Substitutions in an antibody Fv against a Veillonella helix-turn-helix regulator

The target is a helix-turn-helix transcriptional regulator from Veillonella, possibly just one domain of it: MKKHAKLKGLRNQCDLSQKKVGEQLGITAQAYNSKENGKTQFTYSECLVIRDMLAERLGTTLTIDELFA

The starting Fv, numbered sequentially along each chain, is: VH: QVQLQQSGPGLVKPSQTLSLTCGISGDSSNFKAYTWNWLRQSPSRGLEWLGRTTYHGGVRNDYAVSMKSRITINPDTSRNQFSLQLNSVTPEDTAVYYCARSLLSLGGDPHSYLDVWGRGTLVTVSS VL: QSVLTQPPSASGTPGQRVTISCSGSSSNLANVLVNWYQQVPGKPPKLLIYYDKYRASGVSDRFSGSKSGTSASLAISGLQSEDEADYYCEATDISTGETVFGGGTKLTVL

Backbone model:
Amino acid sequence: MKKHAKLKGLRNQCDLSQKKVGEQLGITAQAYNSKENGKTQFTYSECLVIRDMLAERLGTTLTIDELFA
Amino acid sequence: QVQLQQSGPGLVKPSQTLSLTCGISGDSSNFKAYTWNWLRQSPSRGLEWLGRTTYHGGVRNDYAVSMKSRITINPDTSRNQFSLQLNSVTPEDTAVYYCARSLLSLGGDPHSYLDVWGRGTLVTVSS
Amino acid sequence: QSVLTQPPSASGTPGQRVTISCSGSSSNLANVLVNWYQQVPGKPPKLLIYYDKYRASGVSDRFSGSKSGTSASLAISGLQSEDEADYYCEATDISTGETVFGGGTKLTVL
């Protein structure tokens, strides 16, 4: 099982719950948790939305590769 | 809240250079996290993207192929603004000009969206 | 693909659901992400939907986006008089990196 540890760390740094990110993606908190823990895959557009949410809150640029590798 | 404020003359004579400036109010530390776009809108051609400037480790400009020979876009991070210069204008360049912001995408991903727009500036090219 | 095609007009009555389509002239939209903008007369465009289906901040859930193969759609449910505006689709042309807009759809609320 491949966890997205960098994603989890940055999401927590932004004070964003899994529920809050799930709401933006149109999925449940449980569905988001499964994706973040590597049990199911993020779609490409989901990765872009999450990258954009985090980049804006952090005031920096982020790549898909660094968040989801 | 980020706001884009455009300035520049609304009347330009044919063969001269159209010059506009877009000022960015809000958190200036974010200039390098975004890509800064110019667009225009006219009844005959609708909405047209003209180009963008990105200031991240250097300046990168991307211009529409149709505009490449006449257009220059420059960032000015010290004044928190970016400019448009369009040379050798004709009446067909009459339009409302907009500046707009998109998030900077790294890693070869081309997708973006224009999340903040200026109010627009009507520029008329006429004798 | 450098052209996005929209119907020039659409109409509906209050409370109805209307859809506005966006199609590529010679490319498969399945490989690009489509954004939607609303333009009220006299104002700049405003982002409604990005990356096919995600609503921008503050946009009513009456607005939704979808994409199927060669066509993208904006749907407006519970139509209201303030929805009367021009609507534009937009995408990046992958071959050139340029931002491309559709011709716009004027929505009239009867």

All structures and binding changes here come from a computational model judging predicted interfaces, and none is measured.

VL K53->H, in CDR-L2, is predicted to disfavor binding to the target. Lysine and histidine both only graze the target's S45, so the visible differences lie elsewhere. VH picks up contacts with target G59, E56 and T61, but VH D109 loses its salt bridge to R51, VH Y113 its hydrogen bond to D52, and VH L106 its packing on T63. The lost contacts may be worth more than the new ones. The starting design remains the incumbent.

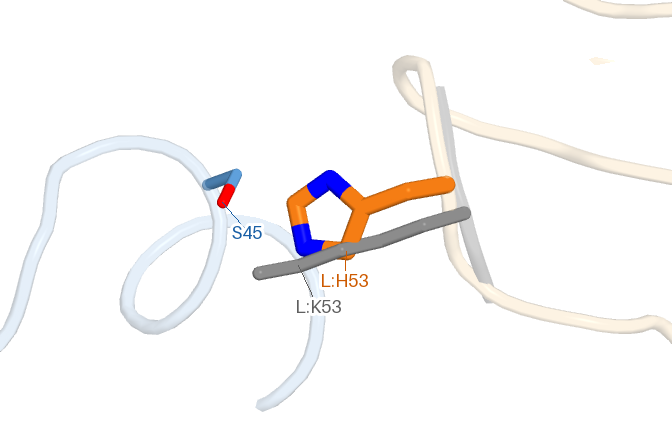
VL K53->H beside target S45, with the old side chain gray, the new one orange and target residues blue. Here and below, any dashes link polar atoms that lie close in one sampled model; some don't hold up in repeat predictions, and the text doesn't count them.

In this model, VH L104->N appears to leave the binder better at binding the target. Both side chains rest against the target's T61 from CDR-H3, and in the mutant VH D109 also packs on target L48. T61 is a polar loop residue, so an amide may be a better neighbor than a greasy leucine, although no new hydrogen bond shows up. This mutant becomes the incumbent.

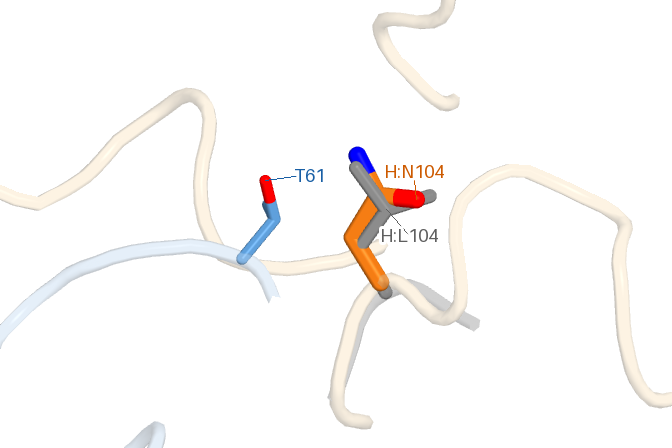
VH L104->N next to target T61.

Under VH N30->D, predicted binding is much worse. In the incumbent, this CDR-H1 asparagine packs against the target's G59. With aspartate, the model cannot settle on a reliable arrangement of the complex, so there are no new contacts to interpret. The shape hardly changes, which makes the added negative charge a suspect, but that is a guess. N30 stays.

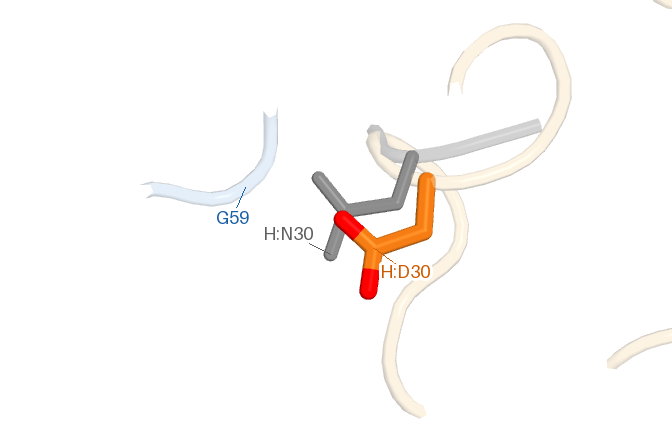
VH N30->D near target G59, with the mutant laid onto the earlier design's pose.

Where VH N30->L and VH P110->Y are made together, the binder's predicted affinity slips. Leucine lies against target G59 as asparagine did, and CDR-H3 position 110 has no consistent target contact with either residue. Next door, VH D109 loses its hydrogen bond to target Y44 and its packing on L48, while VL Y51 gains packing on D52. Removing the proline could loosen the loop, but the two substitutions cannot be judged separately. Neither is kept.

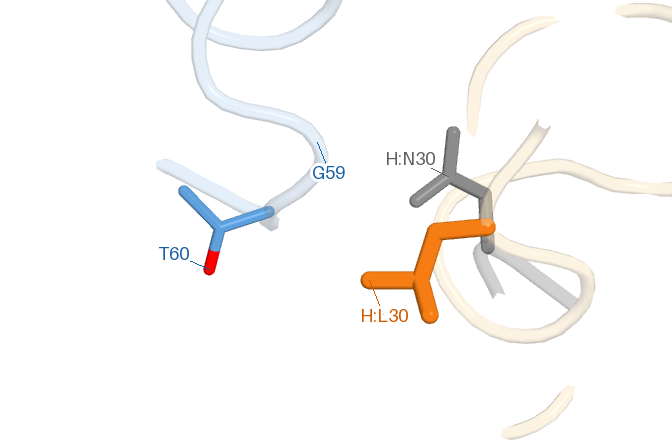
VH N30->L with target G59 and T60.

The next substitution is VH Y113->F, and the computed outcome is a steep decline in binding. This CDR-H3 tyrosine hydrogen bonds to the target's D52, whereas phenylalanine only brushes it. VH D109 also comes off target L48. Since the substitution removes just the hydroxyl, that group looks essential: a carboxylate at an interface gives up water and needs donors in return, which a bare ring cannot supply. The tyrosine stays.

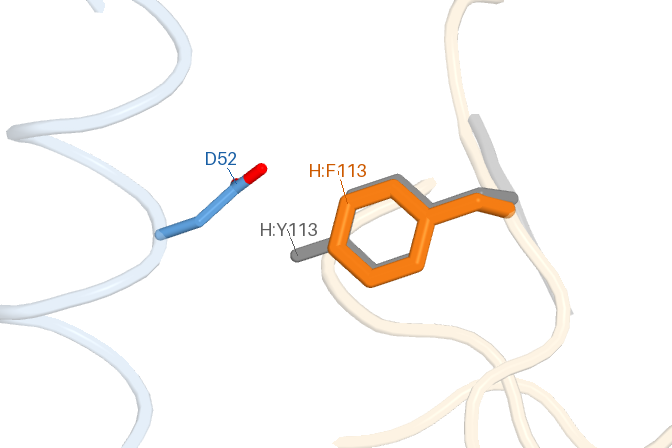
VH Y113->F facing target D52.

So here's the deal with the mutant combining VL Y54->R and VL R55->Y: it is predicted to bind far worse. In CDR-L2, Y54 packs on the target's L25, S45 and V49 and hydrogen bonds to S45. Arginine keeps the S45 bond and V49 contact, but meets L25 through a hydrogen bond to its backbone. Position 55 loses its backbone hydrogen bond to target Q24.

Elsewhere, VH A33 and Y34 gain contacts with target G59 and E56, respectively, while the salt bridge from VH R101 to E56 goes, along with VH packing on T63 and L48. A flexible, charged side chain is probably a poor replacement for a ring on this partly hydrophobic patch, though either substitution could be responsible. Both are dropped.

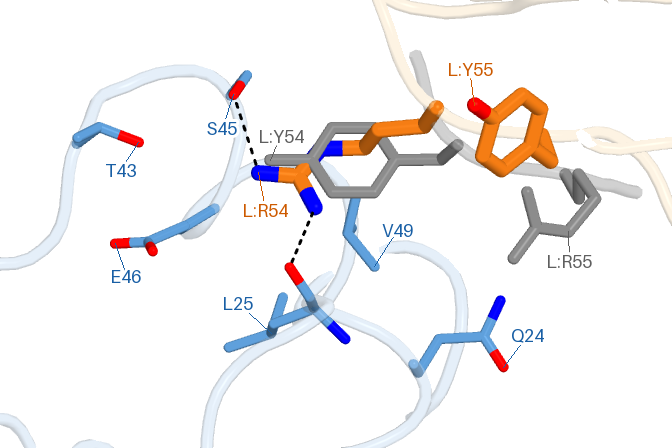
VL Y54->R and R55->Y with target Q24, L25, T43, S45, E46 and V49.

VL Y50->L, in the framework just before CDR-L2, strongly disfavors binding in the prediction. The tyrosine hydrogen bonds to the target's Q24, which a leucine side chain cannot do. The mutant docks differently, with leucine against target Q13. That suggests Y50 helps set the orientation of the Fv, despite lying outside the CDRs. The incumbent stands.

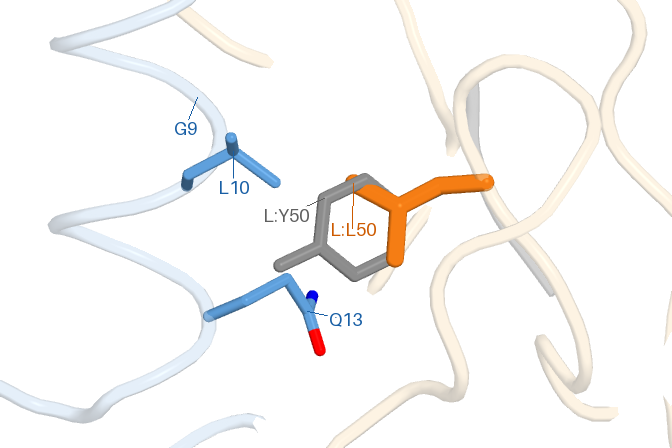
VL Y50->L with target G9, L10 and Q13, the old binder laid onto the new pose.

In this model, VH S105->T together with VL V32->S appears to make the Fv a better binder. The CDR-H3 serine only skims the target's R51 and T63, while threonine packs against R51, plausibly helped by its extra methyl group. VL position 32, in CDR-L1, has no lasting target contact before or after. VL Y51 gains packing on target D52, and VH D109 gives up its contacts with Y44 and L48. Threonine offers the more visible explanation, but neither substitution is tested alone. Both go into the new incumbent.

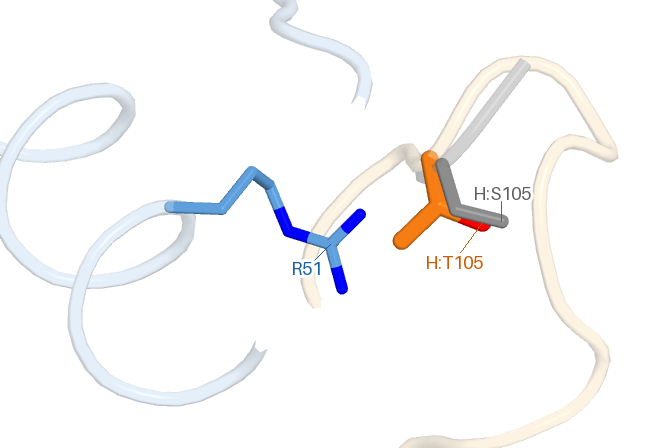
VH S105->T next to target R51.

Under VH N104->D, binding is predicted to be worse. Aspartate sits on the target's T61 just as asparagine does, so the contacts do not explain the loss. Asparagine has now beaten both leucine and aspartate, which suggests a preference for a polar but uncharged side chain. A carboxylate may cost too much to strip of water here. N104 is retained.

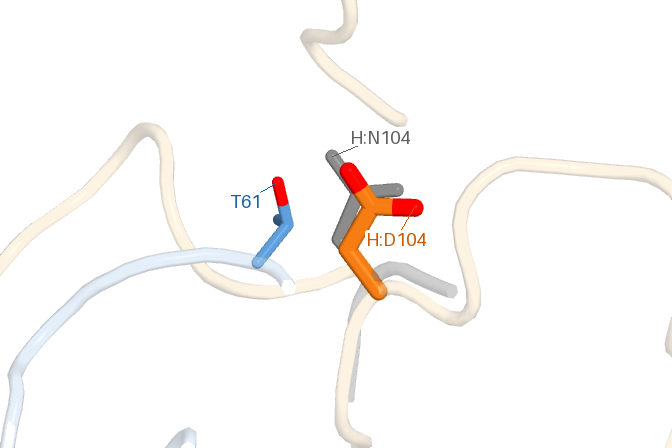
VH N104->D against target T61.

Where VL A30->E is made, predicted affinity is roughly preserved. Neither alanine nor glutamate makes steady contact with the target from this CDR-L1 position, so the new charge presumably remains in solvent. With nothing gained, the incumbent keeps its alanine.

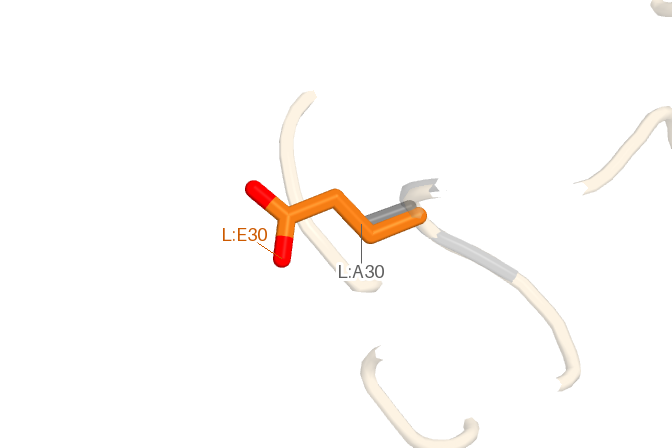
VL A30->E, with no target residue close enough to be drawn.

Next comes VH T105->D, and the modelled outcome is a decline in binding. Threonine packs on the target's R51, while aspartate makes only glancing contact with R51, L62 and T63. You might expect an acid beside an arginine to help, but no salt bridge forms, and R51 already has a partner in VH D109. Close packing seems more useful here than another charge, and T105 stays.

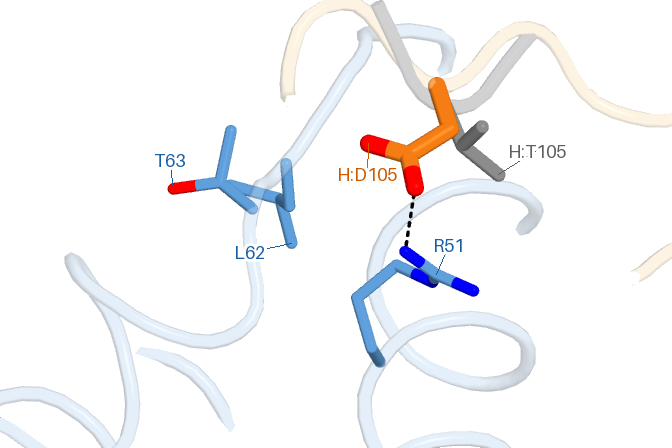
VH T105->D with target R51, L62 and T63.

As for the VL Y54->I mutant, it is expected to bind the target much more weakly. Isoleucine keeps the packing on target V49 but loses L25 and S45, including the hydrogen bond to S45. Neighboring VL R55 also loses its backbone bond to target Q24. Hydrophobicity alone is apparently not enough, since the shorter, branched side chain cannot span the patch or offer a hydroxyl. The mutant is discarded.

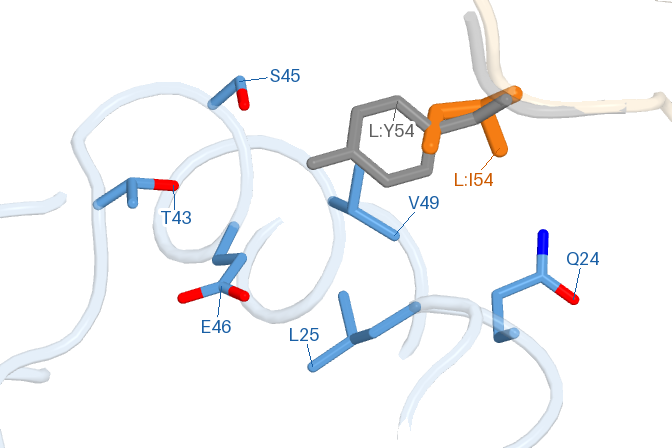
VL Y54->I with target Q24, L25, T43, S45, E46 and V49.

VH L103->S, in CDR-H3, is predicted to disfavor binding. Leucine packs against the target's D52, and serine hardly reaches it. VH T105 also comes off target R51, and VH R101 loses its salt bridge to E56. VH D109 regains its hydrogen bond to Y44, and VH D115 no longer crowds the like charge of E56, but these do not compensate. Leucine's bulk may hold this stretch of loop in place, and it stays.

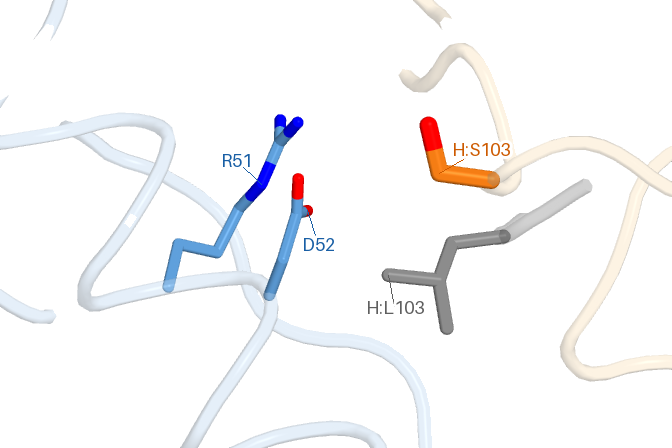
VH L103->S with target R51 and D52.

In this model, VL T99->V appears to leave the binder no better or worse at binding. The substitution trades a hydroxyl for a methyl at a CDR-L3 position that has no regular target contact either way. VL Y51 loses its packing on target D52, with little apparent cost. The incumbent is unchanged.

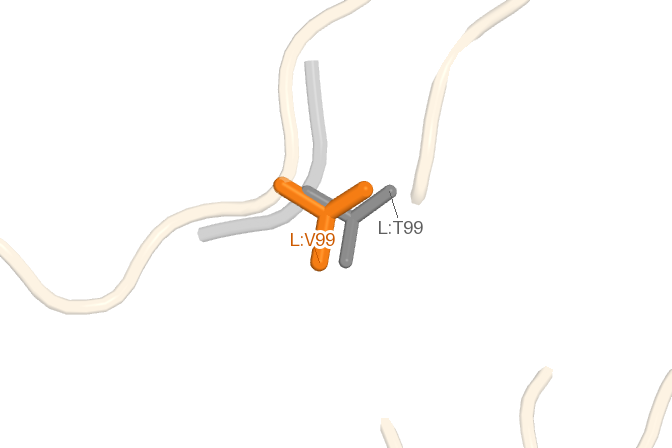
VL T99->V, with no target residue near enough to show.

Under VL Y54->N, computed binding is far worse. Tyrosine's packing on target L25, S45 and V49 and its hydrogen bond to S45 give way to faint contacts with Q24 and V49. VL Y51 loses its packing on D52 as well. Polarity alone does no better at preserving binding than hydrophobicity alone, so this site seems to need tyrosine's combination of reach, flat surface and hydroxyl. Y54 stays.

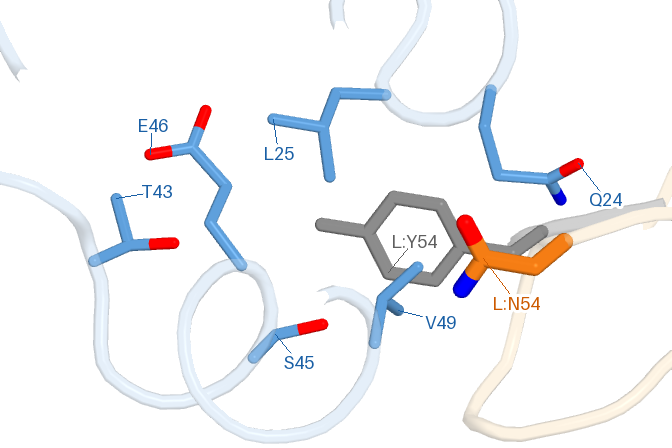
VL Y54->N with target Q24, L25, T43, S45, E46 and V49.

Where VH A33->Y is made, predicted affinity drops. The CDR-H1 alanine packs on the target's T60. Tyrosine keeps that contact, adds packing on G59 and hydrogen bonds to the G59 backbone. The contacts therefore do not account for the result. Fitting a large ring against this target loop may carry a cost of its own. Alanine is kept.

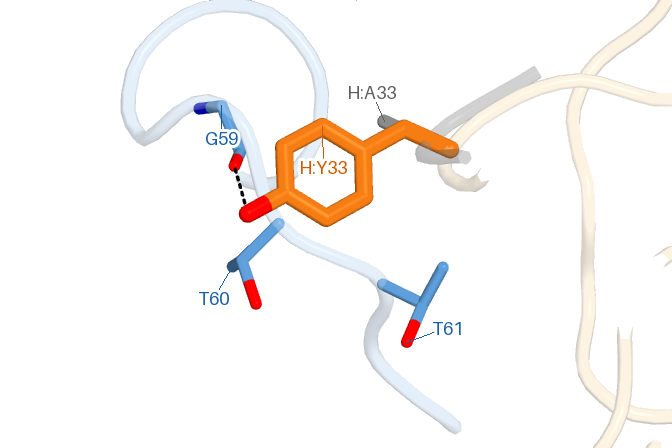
VH A33->Y with target G59, T60 and T61.

The binder next takes VH D115->R, and the predicted outcome is an improvement in binding. The CDR-H3 aspartate sits close to the target's E56, putting like charges together. Arginine packs against E56 and forms a salt bridge with it. The likely reason for the gain is that one substitution both removes a repulsion and adds an attraction. This mutant becomes the incumbent.

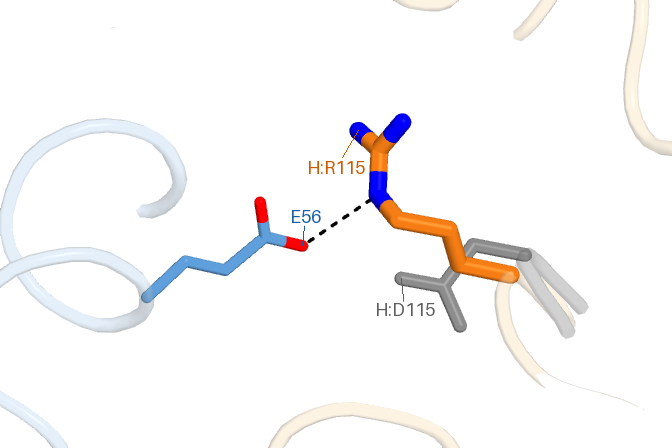
VH D115->R facing target E56.

Here's the deal with the VH L106->R mutant: it is predicted to bind about the same. Leucine packs on the target's T61 and T63 from CDR-H3. Arginine keeps that packing and adds a hydrogen bond to T61 and a salt bridge with E66. The added bonds may only repay the cost of desolvating and ordering a long, charged side chain. Leucine stays.

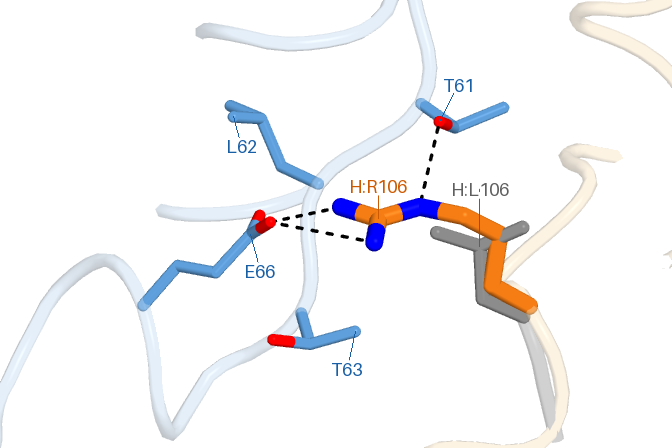
VH L106->R with target T61, L62, T63 and E66.

The best design overall carries VH L104->N, VH S105->T, VH D115->R and VL V32->S. It has a confidently modelled interface and is predicted to bind far better than the start: VH: QVQLQQSGPGLVKPSQTLSLTCGISGDSSNFKAYTWNWLRQSPSRGLEWLGRTTYHGGVRNDYAVSMKSRITINPDTSRNQFSLQLNSVTPEDTAVYYCARSLNTLGGDPHSYLRVWGRGTLVTVSS VL: QSVLTQPPSASGTPGQRVTISCSGSSSNLANSLVNWYQQVPGKPPKLLIYYDKYRASGVSDRFSGSKSGTSASLAISGLQSEDEADYYCEATDISTGETVFGGGTKLTVL

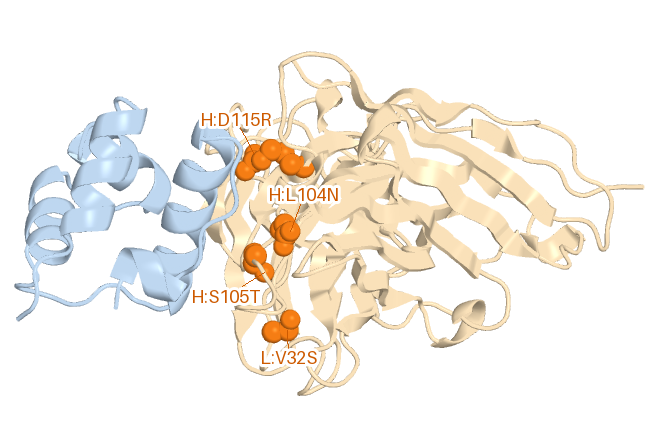
The final complex, with the target pale blue, the binder pale orange and the side chains that differ from the start as orange spheres.

On the target's helices, the predictions favor tyrosines that combine packing with hydrogen bonding: VL Y54 across L25, S45 and V49, VL Y50 at Q24, and VH Y113 at D52. Every mutant replacing one of these does far worse. VL Y51 on L48 and D52 and VH H111 on Y44 and L48 also contribute contacts, though neither is varied. The target's charges are best met by opposite ones, with VH R115 at E56 and VH D109 at R51, supported by the packing of bulky VH L103 on D52 and E56 and of VH T105 on R51.

Along the target's G59 to T63 loop, the predictions favor small VH A33, neutral polar VH N104 and the original VH N30, while VH 106 accepts leucine or arginine. They argue against aspartate at VH 30, 104 or 105, an acid facing E56, shrinking VH L103, and enlarging VH A33 just to add contacts. Substitutions away from the target, at VL 30 and 99, make little predicted difference.